Nanobody variants against a putative snRNP Sm-like protein

The target was a putative snRNP Sm-like protein, with this sequence: MQKPLTVLNQTINRPVIVELKAGREYRGILDGYDPHMNLVLKNAEELVNNEVVRKLDLTIVRGDNVIYISP

The starting nanobody, numbered sequentially along the chain, was: QLQLVESGGGLVQAGGSLRLSCTASGSTSDMGWFRQGPGKEREFVAYINDDGDHTYYADSVKGRFTISRDNAKNTLYLQMNSLKSEDTAVYYCAANEPYDSVISVWGKGTRVTVSS

The predicted pose of the binder on its target:
């Protein structure tokens, strides 16, 4: 059985989809994370209603709003 | 519009210390430091949440750098100790605007050069 942080560690340098509260989603390359699920993303896109609304070359997504992370 | 202005960069010998500052023109949420070395992509350095009670560091600087903030002065700090030549970079202050879920505001950077 893999623990959640082990899954994140295996996903380093790979694309992820991050779903946040209120229907906001981020997609990018996972570059790092901490135990609070703060995520460093490269080449990230912010999506609202399946439309890209911002492009973020490098960002940190706050962990306290993260609902779901999918490799 | 929120603006971030870094200061404190300069030339320092390896093993030395330097403290960077970043002043925000208005309210911020979370803040962080990033850097871009010669010929390299911009990379994450350190992160601090809005209250200052949670920090996160890149492995390459852990134990040597300390991020802190003074919310009364709208100022972010990076204390850099035991500097190495690979720490040579332009250092960028970055922040979330209030209620934003991500870092999206950037300063223009301050240059740090670590000589052998």
């Amino acid at each position: 059985m893999q623990k959640p942080l082990t899954v994140l560690n295996q996903t380093i340098n790979r694309p992820v989809i991050v779903e946040l509260k209120a229907g906001r989603e981020y997609r990018g390359i996972l570059d790092g994370y901490d135990p609070h699920m703060n995520l460093v993303l490269k080449n990230a896109e912010e999506l609202v209603n399946n439309e890209v609304v911002r492009k973020l070359d490098l960002t940190i997504v706050r962990g306290d709003n993260v609902i779901y992370i999918s490799p | 519009q929120l603006q971030l202005v870094e200061s404190g960069g300069g030339l320092v010998q390896a093993g030395g210390s330097l403290r960077l500052s970043c002043t925000a023109s208005g309210s911020t949420s979370d803040m962080g430091w990033f850097r871009q070395g010669p010929g390299k992509e911009r990379e994450f350095v350190a992160y601090i949440n809005d209250d200052g009670d949670h920090t996160y560091y890149a492995d390459s600087v852990k134990g040597r750098f300390t991020i802190s903030r003074d919310n009364a002065k709208n100022t972010l700090y990076l204390q850099m100790n035991s500097l190495k030549s690979e720490d040579t970079a332009v250092y960028y202050c970055a922040a979330n605007e209030p209620y934003d879920s991500v870092i999206s505001v950037w300063g223009k950077g301050t240059r740090v050069t670590v000589s052998s």

Every structure and binding outcome described here was predicted by computation, and none was measured.

The p.Ser101Gly variant was predicted to lose much of the starting design's affinity. Ser101, in the binder's CDR3 loop, had made a backbone-to-backbone hydrogen bond with target Arg62, and with glycine the complex could not be modeled reliably. Glycine has the backbone atoms needed for that bond, so its extra flexibility may have been the problem, leaving the loop less ready to pair with the target.

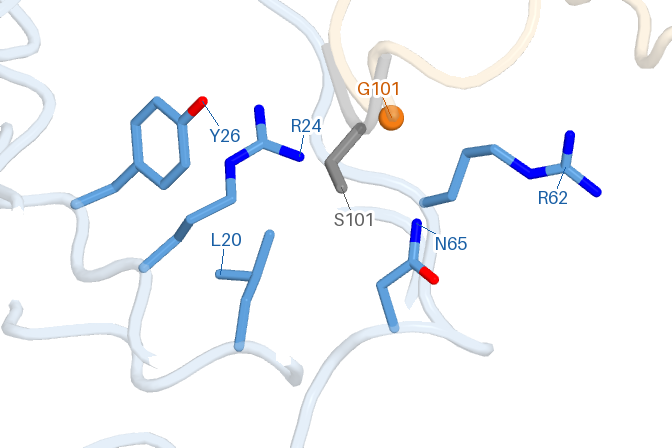
The p.Ser101Gly swap, with the old side chain in gray, the new residue in orange and target Leu20, Arg24, Tyr26, Arg62 and Asn65 in blue. Dashes in these pictures mark polar contacts in a single prediction; some don't hold up in repeat predictions, and the text doesn't count them.

Benchmarked against the starting design, the p.Tyr56Arg variant ranked far lower for predicted binding. Binder Tyr56, at the edge of CDR2, had rested against target Tyr33 and Asp34 and hydrogen-bonded to the Tyr33 backbone. Arginine gave no trustworthy bound structure. A flexible, charged chain was probably a poor substitute for the flat ring, even with an acidic target residue nearby.

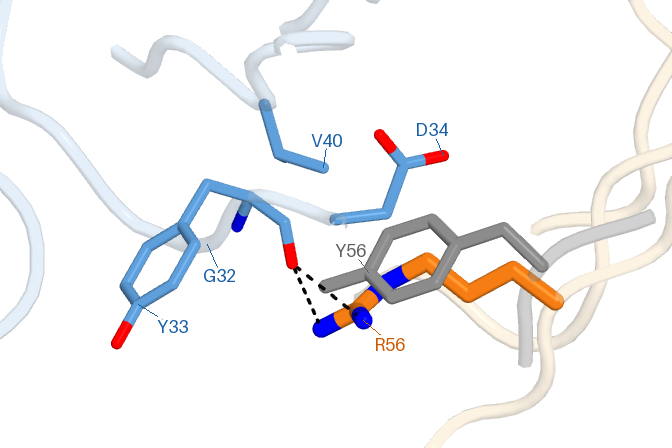
The p.Tyr56Arg swap beside target Gly32, Tyr33, Asp34 and Val40.

With p.His54Tyr engineered into CDR2, the binder was predicted to be a tighter partner, and it became the best design so far. His54 had hydrogen-bonded to target Asp34 and His36 and leaned on His36. Tyrosine gave up the bond to His36, kept the one to Asp34 and packed against both residues.

Other contacts shifted too. Binder Glu41 gained a salt bridge to target Lys42, binder Trp106 met target Leu58, and binder Tyr56 exchanged its contacts with target Tyr33 for packing against Pro35. The benefit may have come from the larger ring, these wider adjustments, or both.

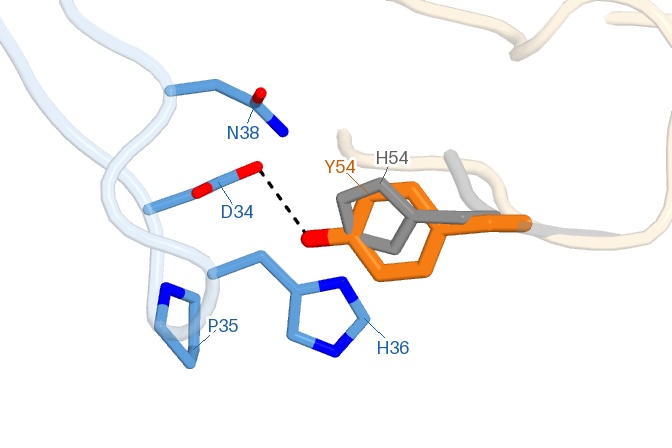
The p.His54Tyr swap beside target Asp34, Pro35, His36 and Asn38.

Built on the Tyr54 design, the p.Asn96Asp variant was predicted to lose affinity. Asn96, near the start of the binder's CDR3, had only grazed target Arg62, whereas aspartate formed a salt bridge with it. That contact did not explain the loss. One possibility is that the charge pairing failed to repay the cost of drawing a carboxylate out of water.

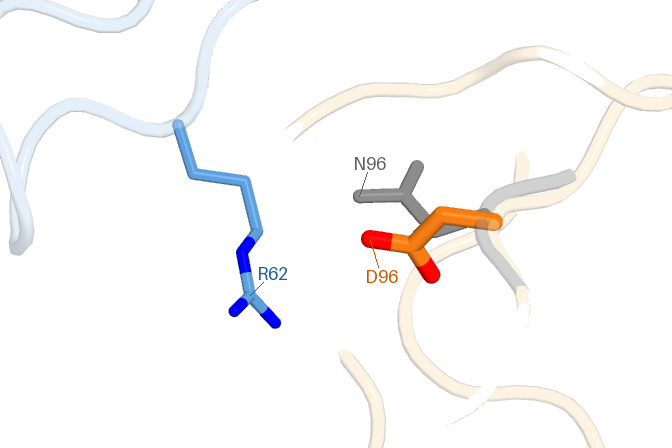
The p.Asn96Asp swap with target Arg62.

Compared with the best design so far, the p.Asp30Gln variant ranked about equally for predicted binding and was not kept. Asp30, in the binder's CDR1, had packed against target Arg62 and formed a salt bridge with it. Glutamine retained only the packing, while binder Asp50 took up a salt bridge to the same arginine, which may have offset the loss.

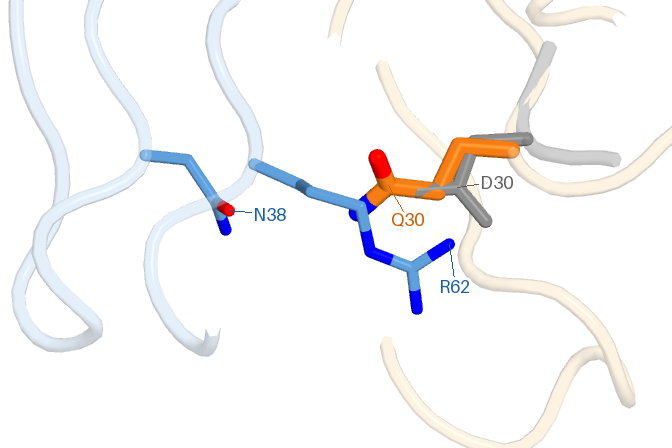
The p.Asp30Gln swap near target Asn38 and Arg62.

Introducing p.Tyr54Leu made the binder a much looser predicted partner than the best design so far. Tyrosine had supplied a hydrogen bond to target Asp34 and packing against Asp34 and His36, while the leucine variant could not be placed on the target with confidence. Leucine has neither a ring nor a polar group, which suggested that hydrophobic bulk alone did not suit this polar patch.

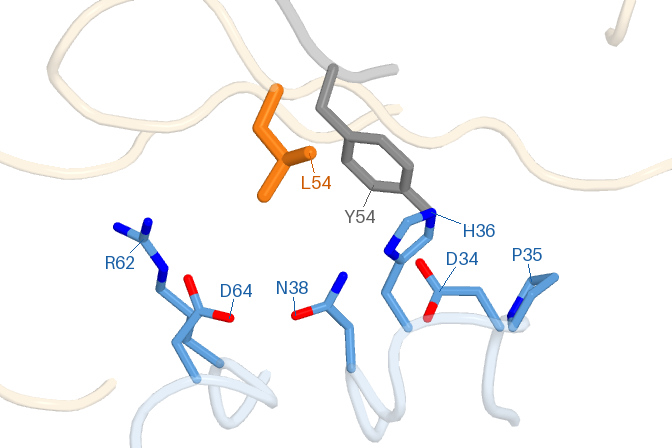
The p.Tyr54Leu swap among target Asp34, Pro35, His36, Asn38, Arg62 and Asp64.

The p.Tyr54Thr variant was expected to lose a great deal of affinity relative to the Tyr54 design. Its binding arrangement was too uncertain to interpret. Threonine retains a hydroxyl but holds it close to the backbone, probably too far back to reproduce tyrosine's bond to target Asp34 or to cover His36.

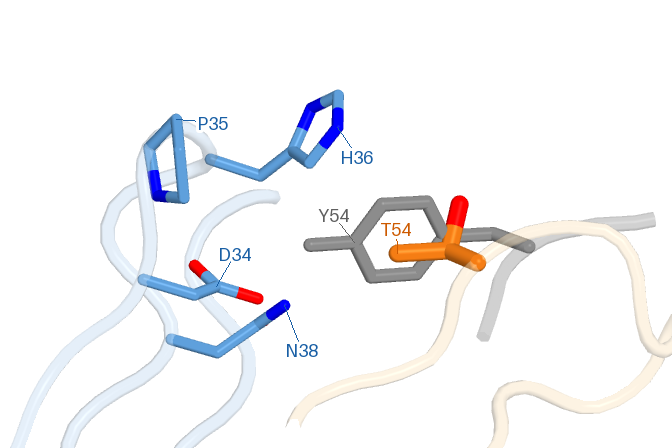
The p.Tyr54Thr swap near target Asp34, Pro35, His36 and Asn38.

Set against the best design so far, the p.Asn96Ser variant ranked about level for computed binding, and asparagine stayed. Serine, like asparagine, made only glancing contact with target Arg62. Exchanging one small, neutral, polar side chain for another apparently neither added nor removed anything important.

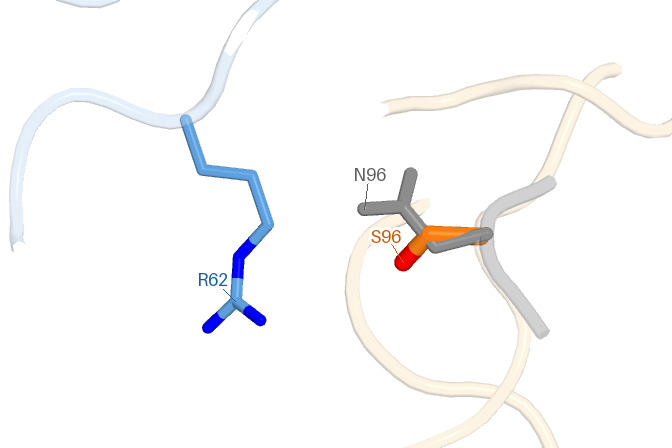
The p.Asn96Ser swap with target Arg62.

With p.Tyr54Lys in place, the binder was modeled as a far weaker partner than the Tyr54 design. Lysine might in principle have paired with target Asp34, tyrosine's hydrogen-bond partner, but no dependable complex emerged. A complementary charge on a mobile chain seemed unable to replace a ring lying against target Asp34 and His36.

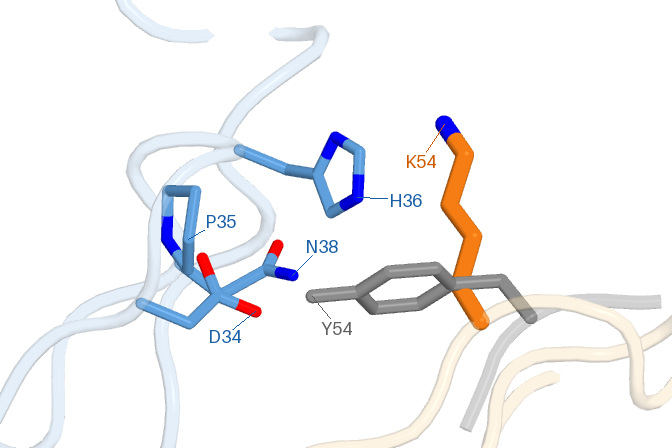
The p.Tyr54Lys swap alongside target Asp34, Pro35, His36 and Asn38.

The p.Ser104Leu variant was predicted to fall far below the best design so far in affinity. Ser104, late in the binder's CDR3, had hydrogen-bonded to target Arg54, and the leucine variant had no convincing bound position. Leucine's side chain cannot make that bond, and its bulk may also have crowded the place where the loop ran along the target's strand.

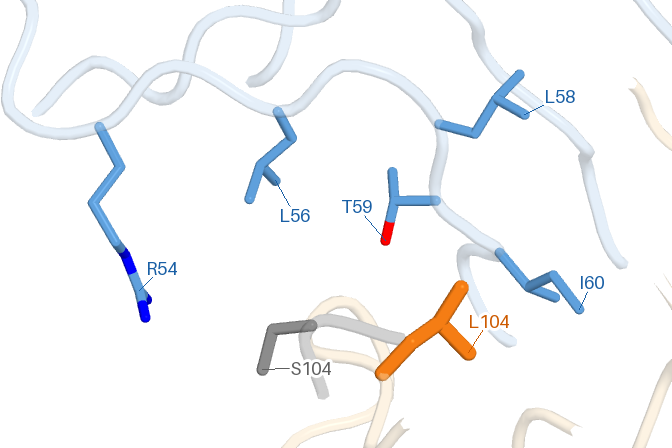
The p.Ser104Leu swap beside target Arg54, Leu56, Leu58, Thr59 and Ile60.

Benchmarked against the Tyr54 design, the p.Tyr54Glu variant ranked far lower for predicted binding. Its contacts could not be assigned reliably. Glutamate removed the ring that had lain against target Asp34 and His36, and it would likely have brought a negative charge toward Asp34 where tyrosine had offered a hydrogen-bond donor.

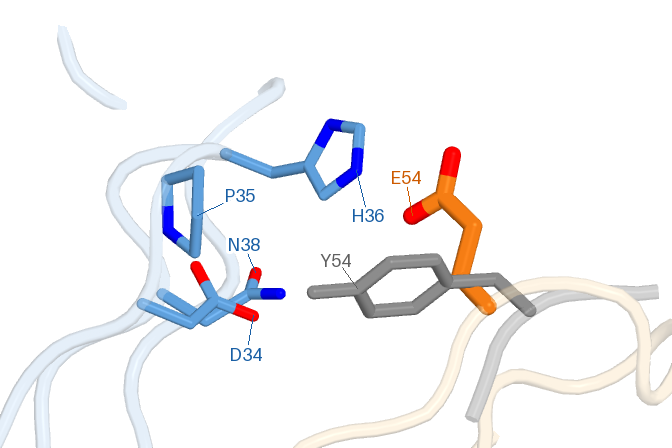
The p.Tyr54Glu swap with target Asp34, Pro35, His36 and Asn38.

Engineering p.Ser101Tyr into the best design so far gave a looser predicted partner. The tyrosine reached target Leu20, Arg24 and Asn65, but serine's backbone hydrogen bond with target Arg62 was gone. Accommodating the large ring may have pulled the main chain out of line, at a cost that the added packing did not cover.

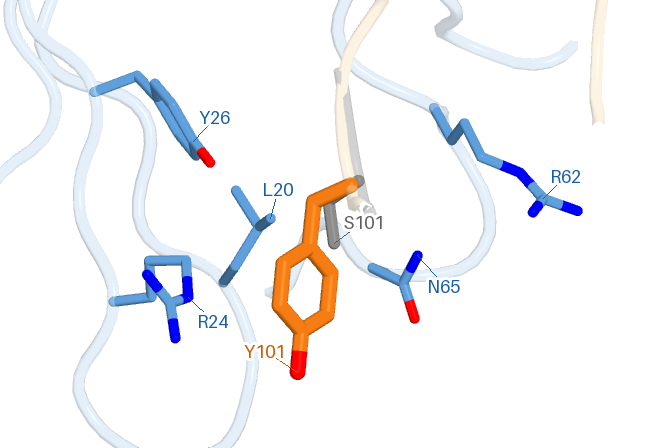
The p.Ser101Tyr swap among target Leu20, Arg24, Tyr26, Arg62 and Asn65.

The p.Val102Leu variant was computed to lose much of the affinity of the best design so far. Val102, in the binder's CDR3, had nestled among target Tyr26, Leu56 and Val61, and leucine left the modeled complex uncertain. Both side chains are hydrophobic, so shape was the likelier cause. Leucine is longer and branches farther from the backbone, whereas valine is compact and favors an extended main chain.

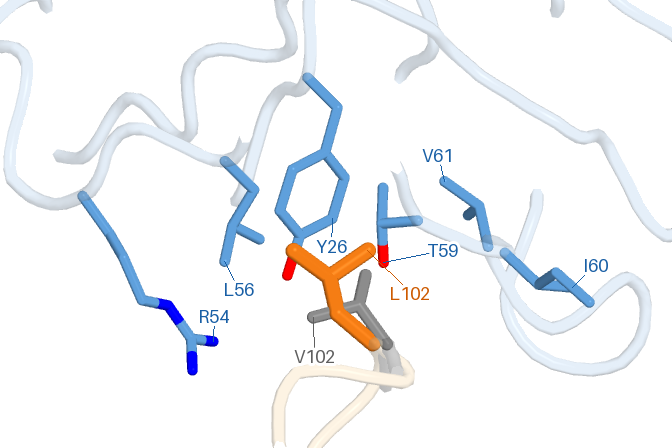
The p.Val102Leu swap among target Tyr26, Arg54, Leu56, Thr59, Ile60 and Val61.

Next to the best design so far, the p.Ser101Lys variant ranked lower for modeled binding. Lysine lay against target Leu20 but lacked the main-chain hydrogen bond that serine had made with target Arg62. As with tyrosine at this position, new side-chain contact appeared to be a poor trade for backbone pairing.

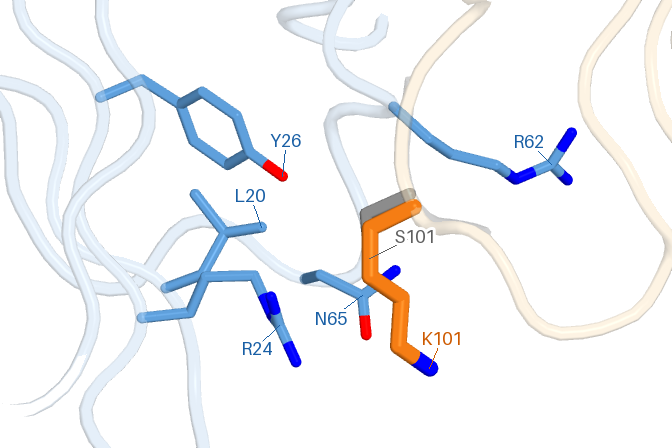
The p.Ser101Lys swap near target Leu20, Arg24, Tyr26, Arg62 and Asn65.

With p.Ser101Pro built in, the binder was predicted to be a tighter partner, and the swap joined Tyr54 in the best design so far. Proline kept serine's backbone hydrogen bond with target Arg62 and added packing against target Leu20 and Arg24. Although proline has no amide hydrogen to donate, its carbonyl can still accept a bond. Its ring may have held the loop in a suitable shape, which would fit both the large loss with flexible glycine and the smaller losses when tyrosine and lysine gave up the bond.

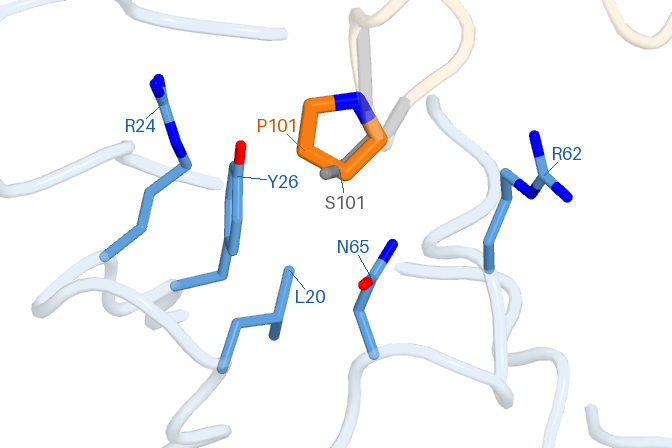
The p.Ser101Pro swap beside target Leu20, Arg24, Tyr26, Arg62 and Asn65.

The p.Asn96Met variant was predicted to gain a great deal of affinity over the design carrying Tyr54 and Pro101, and the swap was kept. Where asparagine had merely brushed target Arg62, methionine packed against both Arg62 and Ile60. Its long, pliable, nonpolar chain plausibly filled space beside the isoleucine and the hydrocarbon stem of the arginine. A preference for nonpolar packing would also account for serine changing little and aspartate doing worse despite its salt bridge.

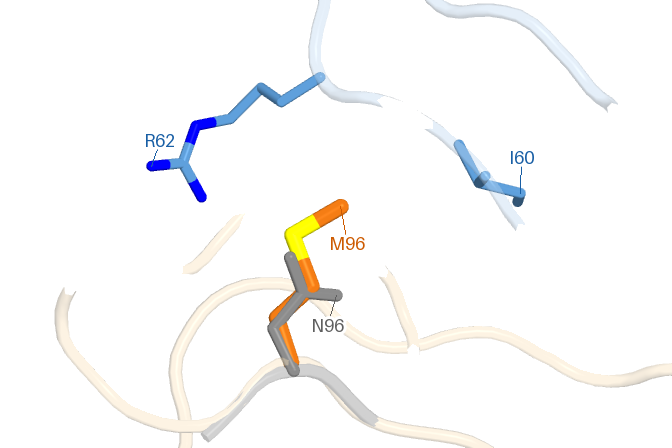
The p.Asn96Met swap with target Ile60 and Arg62.

The best design overall combined p.His54Tyr, p.Asn96Met and p.Ser101Pro. It ranked far above the start for predicted binding, and its interface was modeled with confidence.

Its sequence was: QLQLVESGGGLVQAGGSLRLSCTASGSTSDMGWFRQGPGKEREFVAYINDDGDYTYYADSVKGRFTISRDNAKNTLYLQMNSLKSEDTAVYYCAAMEPYDPVISVWGKGTRVTVSS

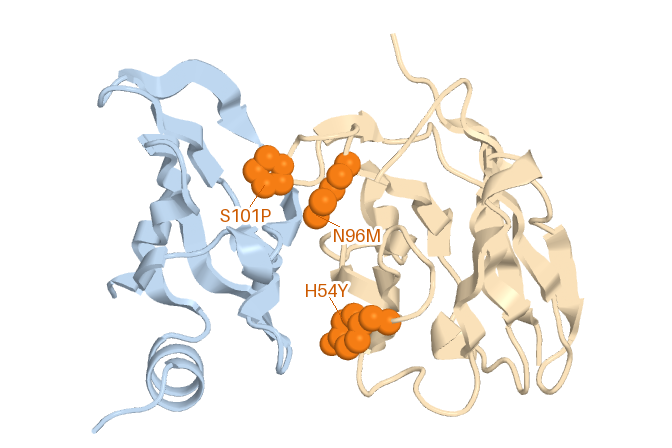
The whole final complex, with the target in pale blue, the binder in pale orange and the side chains that differ from the start as orange spheres.

Taken together, the predictions favored a binder whose CDR3 paired with the target's backbone, with position 101 bonding to target Arg62 and Ile103 to target Thr59 and Ile60. Around that pairing they preferred rigid proline at binder position 101, compact valine at 102, small hydrogen-bonding serine at 104 and long, nonpolar methionine at 96. Against target Asp34, Pro35 and His36 they favored aromatic side chains, with a ring able to donate a hydrogen bond at binder position 54, ideally tyrosine, and another tyrosine at 56.

Binder Phe34, Arg42, Phe44, Tyr47 and Trp106 covered the strand surface formed by target Asn38, Val40, Leu58 and Ile60, while binder Ser29, Glu41 and Asp100 made polar contacts with target Arg62, Lys42 and Arg54, respectively. Like Ile103, these residues were never varied, so their preferences remained untested. Binder position 30 tolerated neutral glutamine.

The changes that the predictions argued against in the binder were nonaromatic residues at 54, arginine at 56, aspartate at 96, glycine or large side chains at 101, and leucine at 102 or 104. They favored added packing that preserved the backbone pairing, and none of the swaps that introduced a charge improved predicted binding.